# Minibinder design against a YbaK domain protein

The target is a YbaK/aminoacyl-tRNA synthetase-associated domain-containing protein from a Gracilibacteria bacterium, possibly just one domain of it.

Target sequence: MTQAITDILDNLKIDYKIYCHKPTFRCDEARDVDIPGMRVKSLLLRNKKKTRFFMIVTTDEKKLDMNHLRKSLGESKLGFASPELMHELIALEPGHVSPYALINNEEKNIEVFFDTDIKGQPVGFHPLQNTQTIVTNLDNVERFLDFLGFEYAYLEI

Starting minibinder, 66 residues: MTKREKFLAMVREKYPDHDGEPDEEGVFDPDDDSDYELQVSFRDDEATLYIWMLDSDNPEIKRYKL

Predicted complex (target, then binder):
Amino acid sequence: MTQAITDILDNLKIDYKIYCHKPTFRCDEARDVDIPGMRVKSLLLRNKKKTRFFMIVTTDEKKLDMNHLRKSLGESKLGFASPELMHELIALEPGHVSPYALINNEEKNIEVFFDTDIKGQPVGFHPLQNTQTIVTNLDNVERFLDFLGFEYAYLEI
Amino acid sequence: MTKREKFLAMVREKYPDHDGEPDEEGVFDPDDDSDYELQVSFRDDEATLYIWMLDSDNPEIKRYKL
Repeated sequence: MTQAITDILDNLKIDYKIYCHKPTFRCDEARDVDIPGMRVKSLLLRNKKKTRFFMIVTTDEKKLDMNHLRKSLGESKLGFASPELMHELIALEPGHVSPYALINNEEKNIEVFFDTDIKGQPVGFHPLQNTQTIVTNLDNVERFLDFLGFEYAYLEI
Repeated sequence: MTKREKFLAMVREKYPDHDGEPDEEGVFDPDDDSDYELQVSFRDDEATLYIWMLDSDNPEIKRYKL
């Protein structure tokens, strides 16, 4: 799984660093216990009818304003994708969501929205595993999405 | 009341800002100022409650035997 992500990043000649870790134990890396970059989270949302799906990427500390988001997206109501729906869309469980998961979205039916506050920042995302984090500039994540054929936009979140 | 109905009544009592009926997918409609979303799934004699905090990317999962 991680190999598929790094193969694409390498093909695009993207400069990145990968960190190994675990929820309660570090993988191995001696020197760097903390993962650099802006702390971000990725959330998979859907509209009421489940005809549109949204990946919202924002800073870790922000609380979602669902009323603001639904208006920005032109929807009457938004909700979190259930674990079952998440598995159908990106083949992952909660807590593993990241823009790299879009490699698993064969229908390409997830719309991606980045928080304007993270534009151009170094960011870390899980490469389909929650024991690893790939850190690179968000601009490079956009190049990854371009390669996969996903559109993305920026929102104030 | 059925066991599922009793469970839903307990959920609404414990989480009063989600006091309506869940939709066909088990999603409760929160009050406007709530900080989370609740989802319920039933399977056989088990209920699973998912608590999605609006400031988190991972739900809290609670499992119950009915």

The target's site spans strands, loops and helices. It includes nonpolar residues (L43, M66, F80, P83, P94) and basic ones (K41, R46, K50, K63, K77). All structures and binding changes here come from computation, not from lab measurements.

Each trial mutates the reference, meaning the best design so far, and is compared with it. Mutations are always in the binder.

## Trial 1: E25K, L54A, D55A

E25K, L54A and D55A give a poorer predicted binder, with no reliable pose. In the reference, E25 forms salt bridges with target R46 and K50, L54 rests against target K63, M66 and F80, and D55 also touches K63. Charge reversal and lost packing could both contribute.

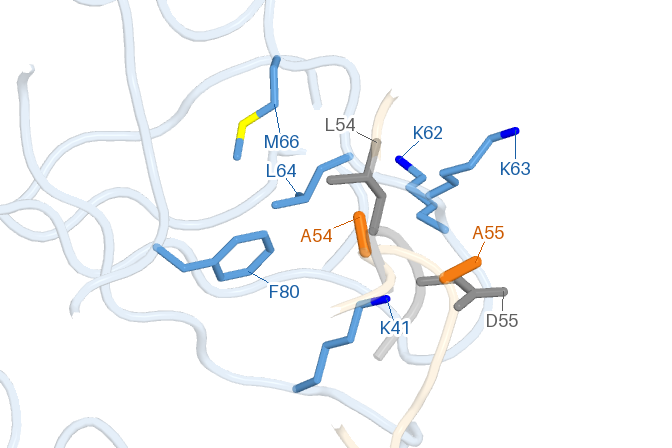
L54A and D55A overlaid on the reference pose, with old side chains gray, new ones orange, and target residues, including K41, K63, M66 and F80, blue. In every panel, a dashed line is a polar contact in that particular model; the description keeps to bonds found in a majority of the models.

## Trial 2: L54F, P59M

With L54F and P59M, predicted affinity falls. The variant cannot be placed with confidence. Phenylalanine may crowd the space that L54 fills beside target M66 and F80, while methionine replaces a rigid loop proline that lies against target P94.

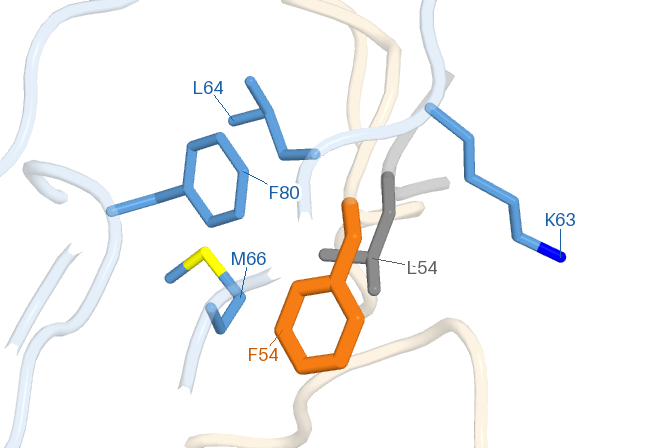
L54F beside target K63, L64, M66 and F80.

## Trial 3: Y50E, W52K, D55S

The combination of Y50E, W52K and D55S is predicted to be damaging, and its pose is uncertain. On the reference's second strand, Y50 covers target P83 and W52 covers target F80 and P94. Charged side chains probably suit this nonpolar patch poorly, though the loop mutation D55S cannot be judged separately.

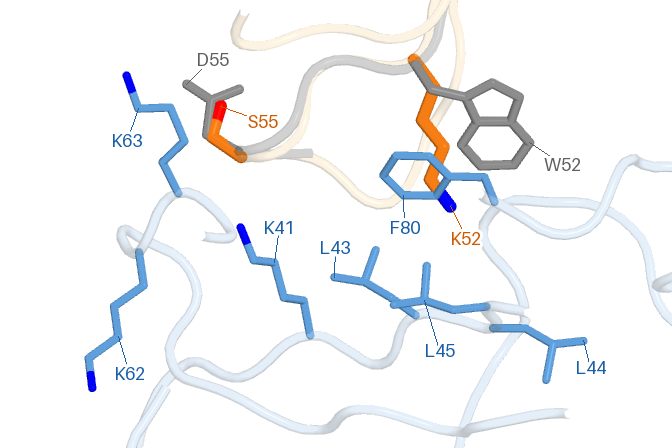
D55S and W52K overlaid on the reference pose, near target K41, L43, K63 and F80.

## Trial 4: E25H, L54F, S56E

The variant carrying E25H, L54F and S56E ranks worse and yields no dependable contacts. Histidine removes the negative charge facing target R46 and K50, and phenylalanine again adds bulk near target M66. Either may matter, as may placing a glutamate where S56 only grazes the target.

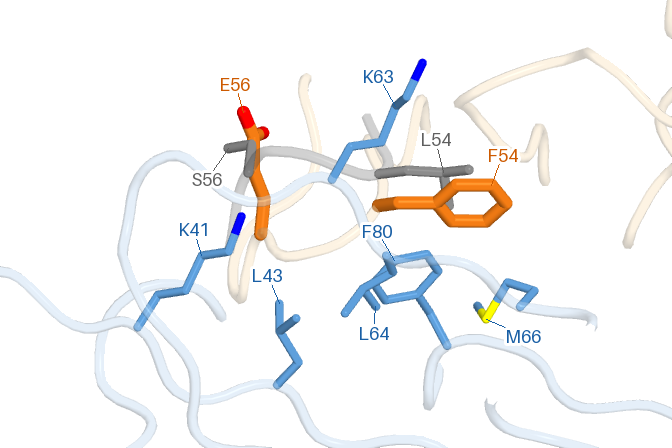
L54F and S56E overlaid on the reference pose, near target K41, L43, M66 and F80.

## Trial 5: E25D, W52F

E25D and W52F make a better predicted binder, which becomes the reference. The shorter D25 keeps the salt bridge to target K50 but not to R46. F52 stays on target F80 and trades contact with P94 for P83. Both mutations preserve their side chain's chemistry, and either may improve the fit.

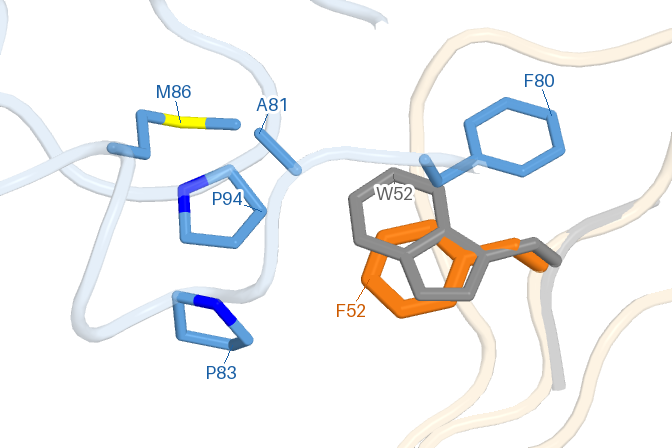
W52F among target F80, P83, M86 and P94.

## Trial 6: P30R, E37Q

Together, P30R and E37Q are predicted to be deleterious. R30 reaches target M66, while Q37, on the first strand, keeps its hydrogen bond to the target F80 backbone but stops packing against that residue. Binder D23 also loses its salt bridge to target K50, and F52 its contact with target P83. A more positive binder may suit this basic site less well.

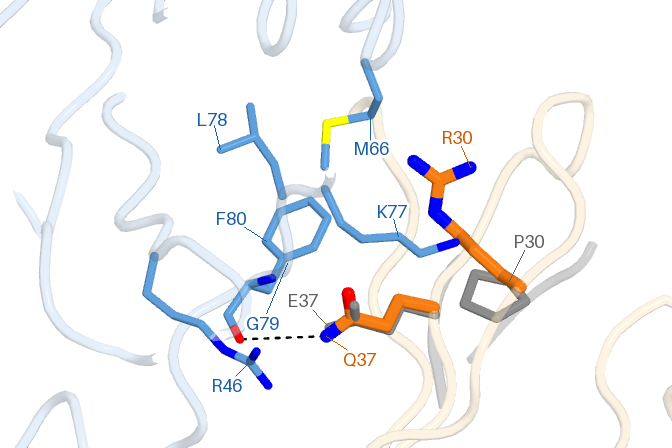
E37Q and P30R near target R46, M66, K77 and F80.

## Trial 7: P30E, Q39I

Predicted affinity falls sharply with P30E and Q39I, and no trustworthy pose remains. In the reference, Q39 touches target S82 and hydrogen-bonds to the F80 backbone. Isoleucine cannot make that bond, but its shape or the glutamate replacing the loop proline could equally be responsible.

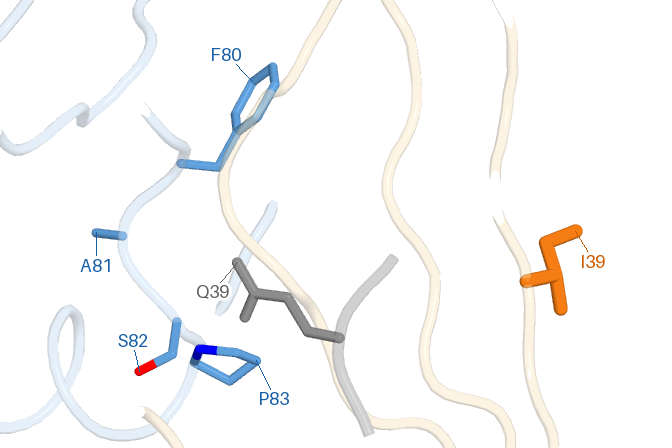
Q39I overlaid on the reference pose, beside target F80, A81, S82 and P83.

## Trial 8: E37F, L54Y, P59V

E37F, L54Y and P59V produce a far poorer predicted binder whose placement is unresolved. Phenylalanine cannot reproduce the hydrogen bond from E37 to the target F80 backbone. Tyrosine puts another ring at position 54, and valine replaces the proline facing target P94, so several causes are plausible.

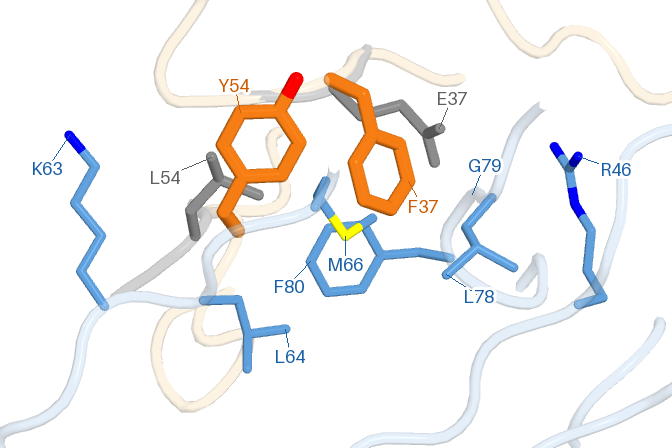
L54Y and E37F overlaid on the reference pose, near target R46, K63, M66 and F80.

## Trial 9: D29S, Q39R, S56R

With D29S, Q39R and S56R, the design ranks far worse and has no reliable pose. The acid that pairs with target K77 is gone, and one new arginine replaces a serine close to target K41. Electrostatic repulsion is a reasonable guess.

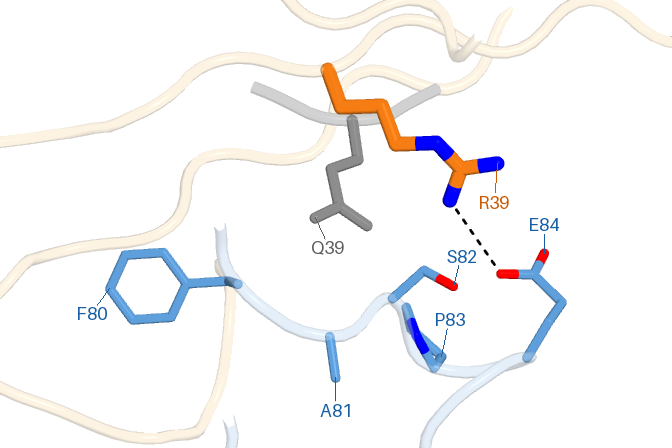
Q39R beside target F80, S82, P83 and E84.

## Trial 10: L54T, N58R

L54T with N58R is predicted to be beneficial, and both are carried forward. T54 keeps the backbone hydrogen bond to target L64 and packs against L64 and M66, giving up K63 and F80. R58, like the asparagine before it, only brushes target P94 and G95. Elsewhere, binder D32 gains a salt bridge to target K77 and D57 a backbone bond to target G95, suggesting that the loops settle differently.

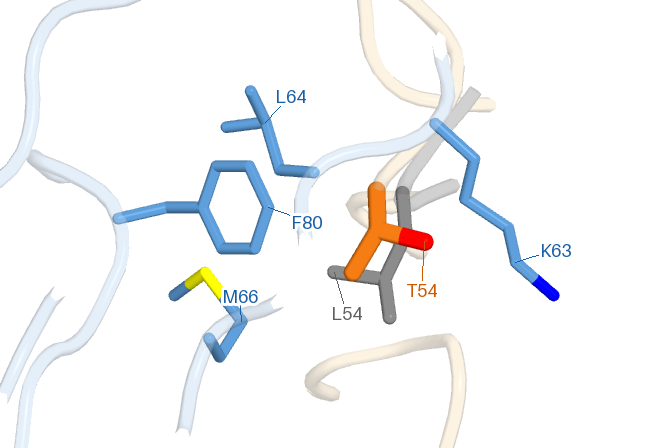
L54T beside target K63, L64, M66 and F80.

## Trial 11: D23L, D35L

The pair D23L and D35L is predicted to be severely damaging, leaving the pose uncertain. These loop aspartates form salt bridges with target K50 and K63, respectively. Leucine can form neither, which suggests that at least one of these charge pairs matters.

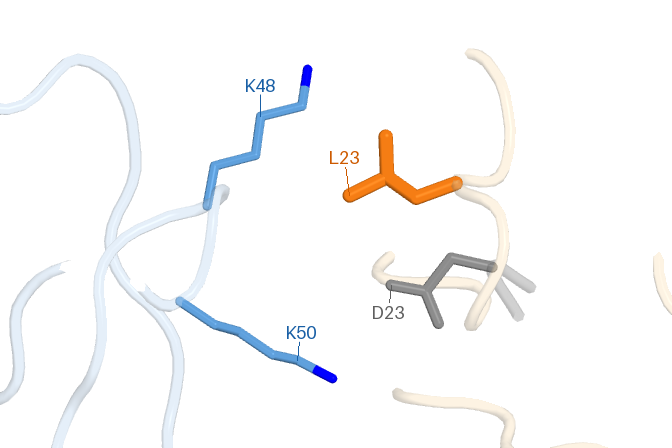
D23L near target K48 and K50.

## Trial 12: P30R, M53F, P59K

P30R, M53F and P59K rank worse as a set. R30 adds contact with target M66 and a hydrogen bond to the L78 backbone, F53 stays marginal, and K59 still meets target P94. However, salt bridges from binder D32 to target K77 and from E37 to target R46 disappear, perhaps outweighing the gains.

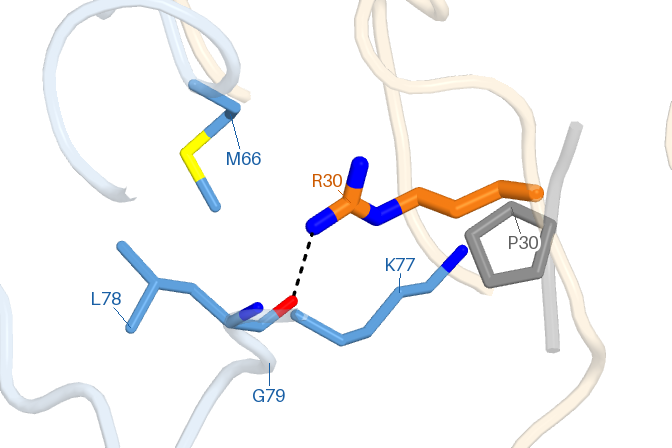
P30R near target M66, K77, L78 and G79.

## Trial 13: P30F, M53F, D55S

Predicted affinity rises with P30F, M53F and D55S, and this variant becomes the reference. Local contacts explain little: F30 and S55 retain backbone bonds to target K77 and K41, respectively, and F53 remains peripheral. The benefit may be indirect, since binder D32 moves from target K77 to N67 and R70, and T54 gains contact with target K63.

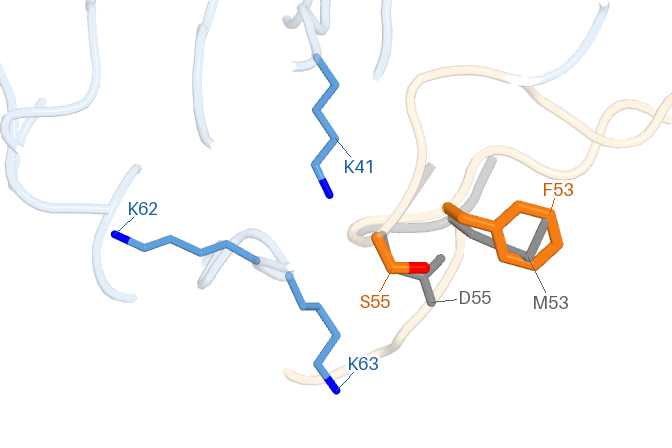
D55S and M53F, with target K41, K62 and K63.

## Trial 14: L8I, V27S, S41V

L8I, V27S and S41V are jointly predicted to be advantageous, and all are kept. S27 hydrogen-bonds to target R46, which valine scarcely reached, while I8 in the helix and V41 on the first strand make no lasting target contact. The new bond may help, although binder R58 loses hydrogen bonds to target T24 and G95.

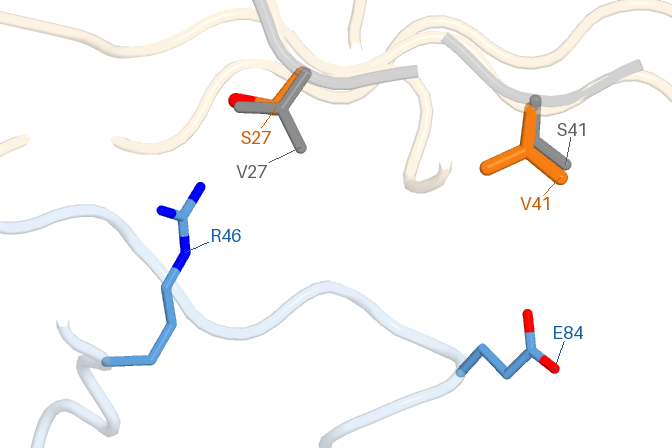
V27S and S41V, with target R46 and E84.

## Trial 15: R4E, E21P

R4E with E21P is predicted to be neutral, so the reference stands. Neither the helix position nor the loop position has a steady target contact before or after, which fits the outcome.

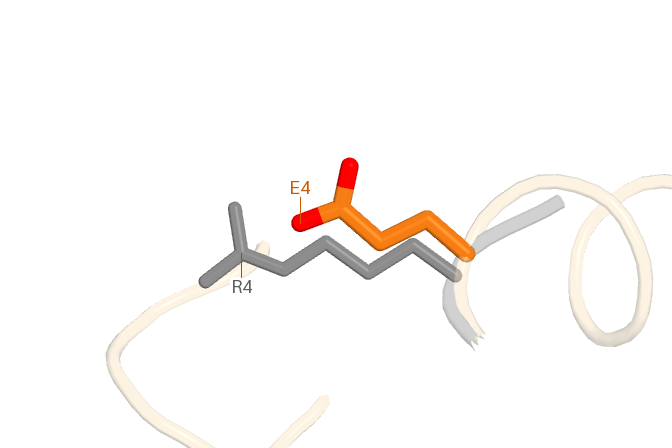
R4E, with no target residue close enough to draw.

## Trial 16: P16G, D31P, E37Q

P16G, D31P and E37Q give a poorer predicted binder. Q37 holds on to target F80 but lacks the salt bridge to R46, and binder Q39 loses its bond to the target F80 backbone. Positions 16 and 31 make little or no contact, though removing or adding a proline could alter their loops.

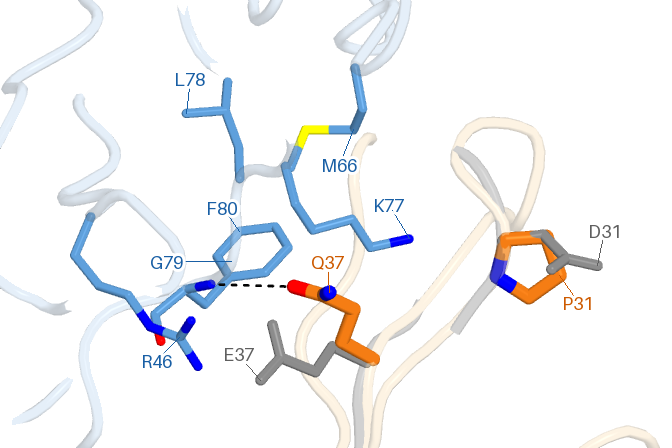
E37Q and D31P near target R46, K77 and F80.

## Trial 17: E37Q, L38V, Q39V

With E37Q, L38V and Q39V, the design ranks better and becomes the reference. Q37 again gives up the salt bridge to target R46, V39 lacks the bond to target F80, and V38 has no steady contact. Meanwhile, binder D35, F52 and D57 gain packing against target K63, P94 and L43, respectively. Valine favors strands, so a better-seated sheet may offset the lost polar contacts.

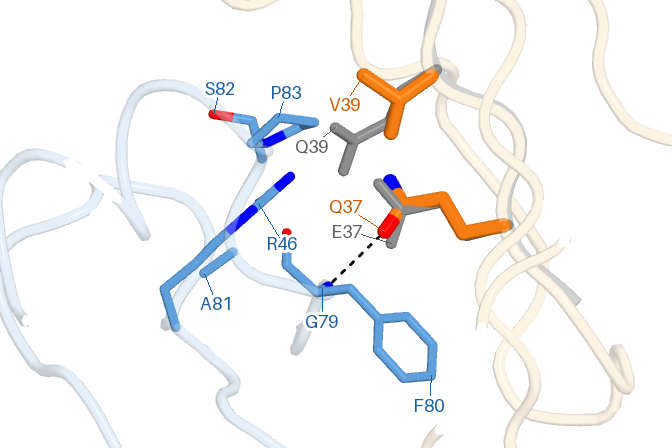
E37Q and Q39V near target R46, F80, S82 and P83.

## Trial 18: Y50L, S55Y

Y50L and S55Y are predicted to be tolerated, ranking about the same, and are not adopted. L50 covers target P83 and P94 as tyrosine does, suggesting that a ring is optional there. Y55 still touches target K63 but loses the backbone bond to K41.

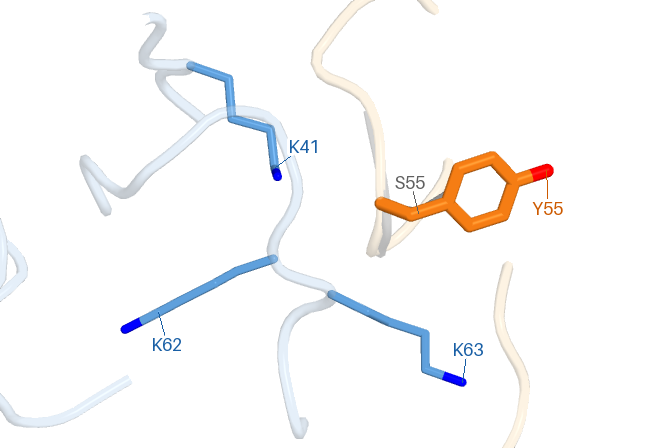
S55Y beside target K41, K62 and K63.

## The final design

The best design comes from trial 17 and ranks far better than the start, with a confident predicted interface. It carries L8I, E25D, V27S, P30F, E37Q, L38V, Q39V, S41V, W52F, M53F, L54T, D55S and N58R.

Final sequence: MTKREKFIAMVREKYPDHDGEPDEDGSFDFDDDSDYQVVVVFRDDEATLYIFFTSSDRPEIKRYKL

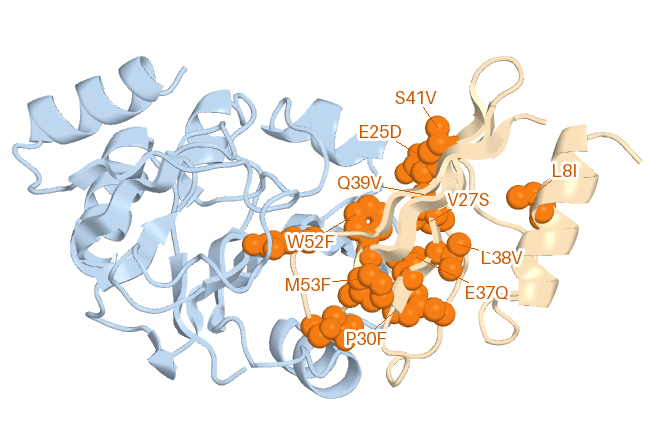
The final complex, with the target pale blue, the binder pale orange and side chains that differ from the start as orange spheres.

## What this target wants

The predictions favor a nonpolar center flanked by acidic loops. Binder positions 50 and 52 suit hydrophobic side chains covering target F80, P83 and P94. Acids at binder 23 to 25 face target R46 and K50, while D29, D32 and D35 pair with target K77, R70 and K63.

Backbone hydrogen bonds also recur in the favored designs. Glutamate or glutamine at binder 37 bonds to target F80, a compact T54 pairs with target L64, and S55 with target K41. Further along that binder loop, D57 lies against target K41 and L43, R58 against target T24 and F25, and P59 against target P94.

The predictions disfavor variants that strip the acids at binder 23, 25, 29 or 35, put charges at 50 and 52, place an aromatic ring at 54 or arginine at 30, or replace P59. Every trial combines mutations, so these preferences are inferences, and context matters: E37Q appears in both poorer and better predicted binders.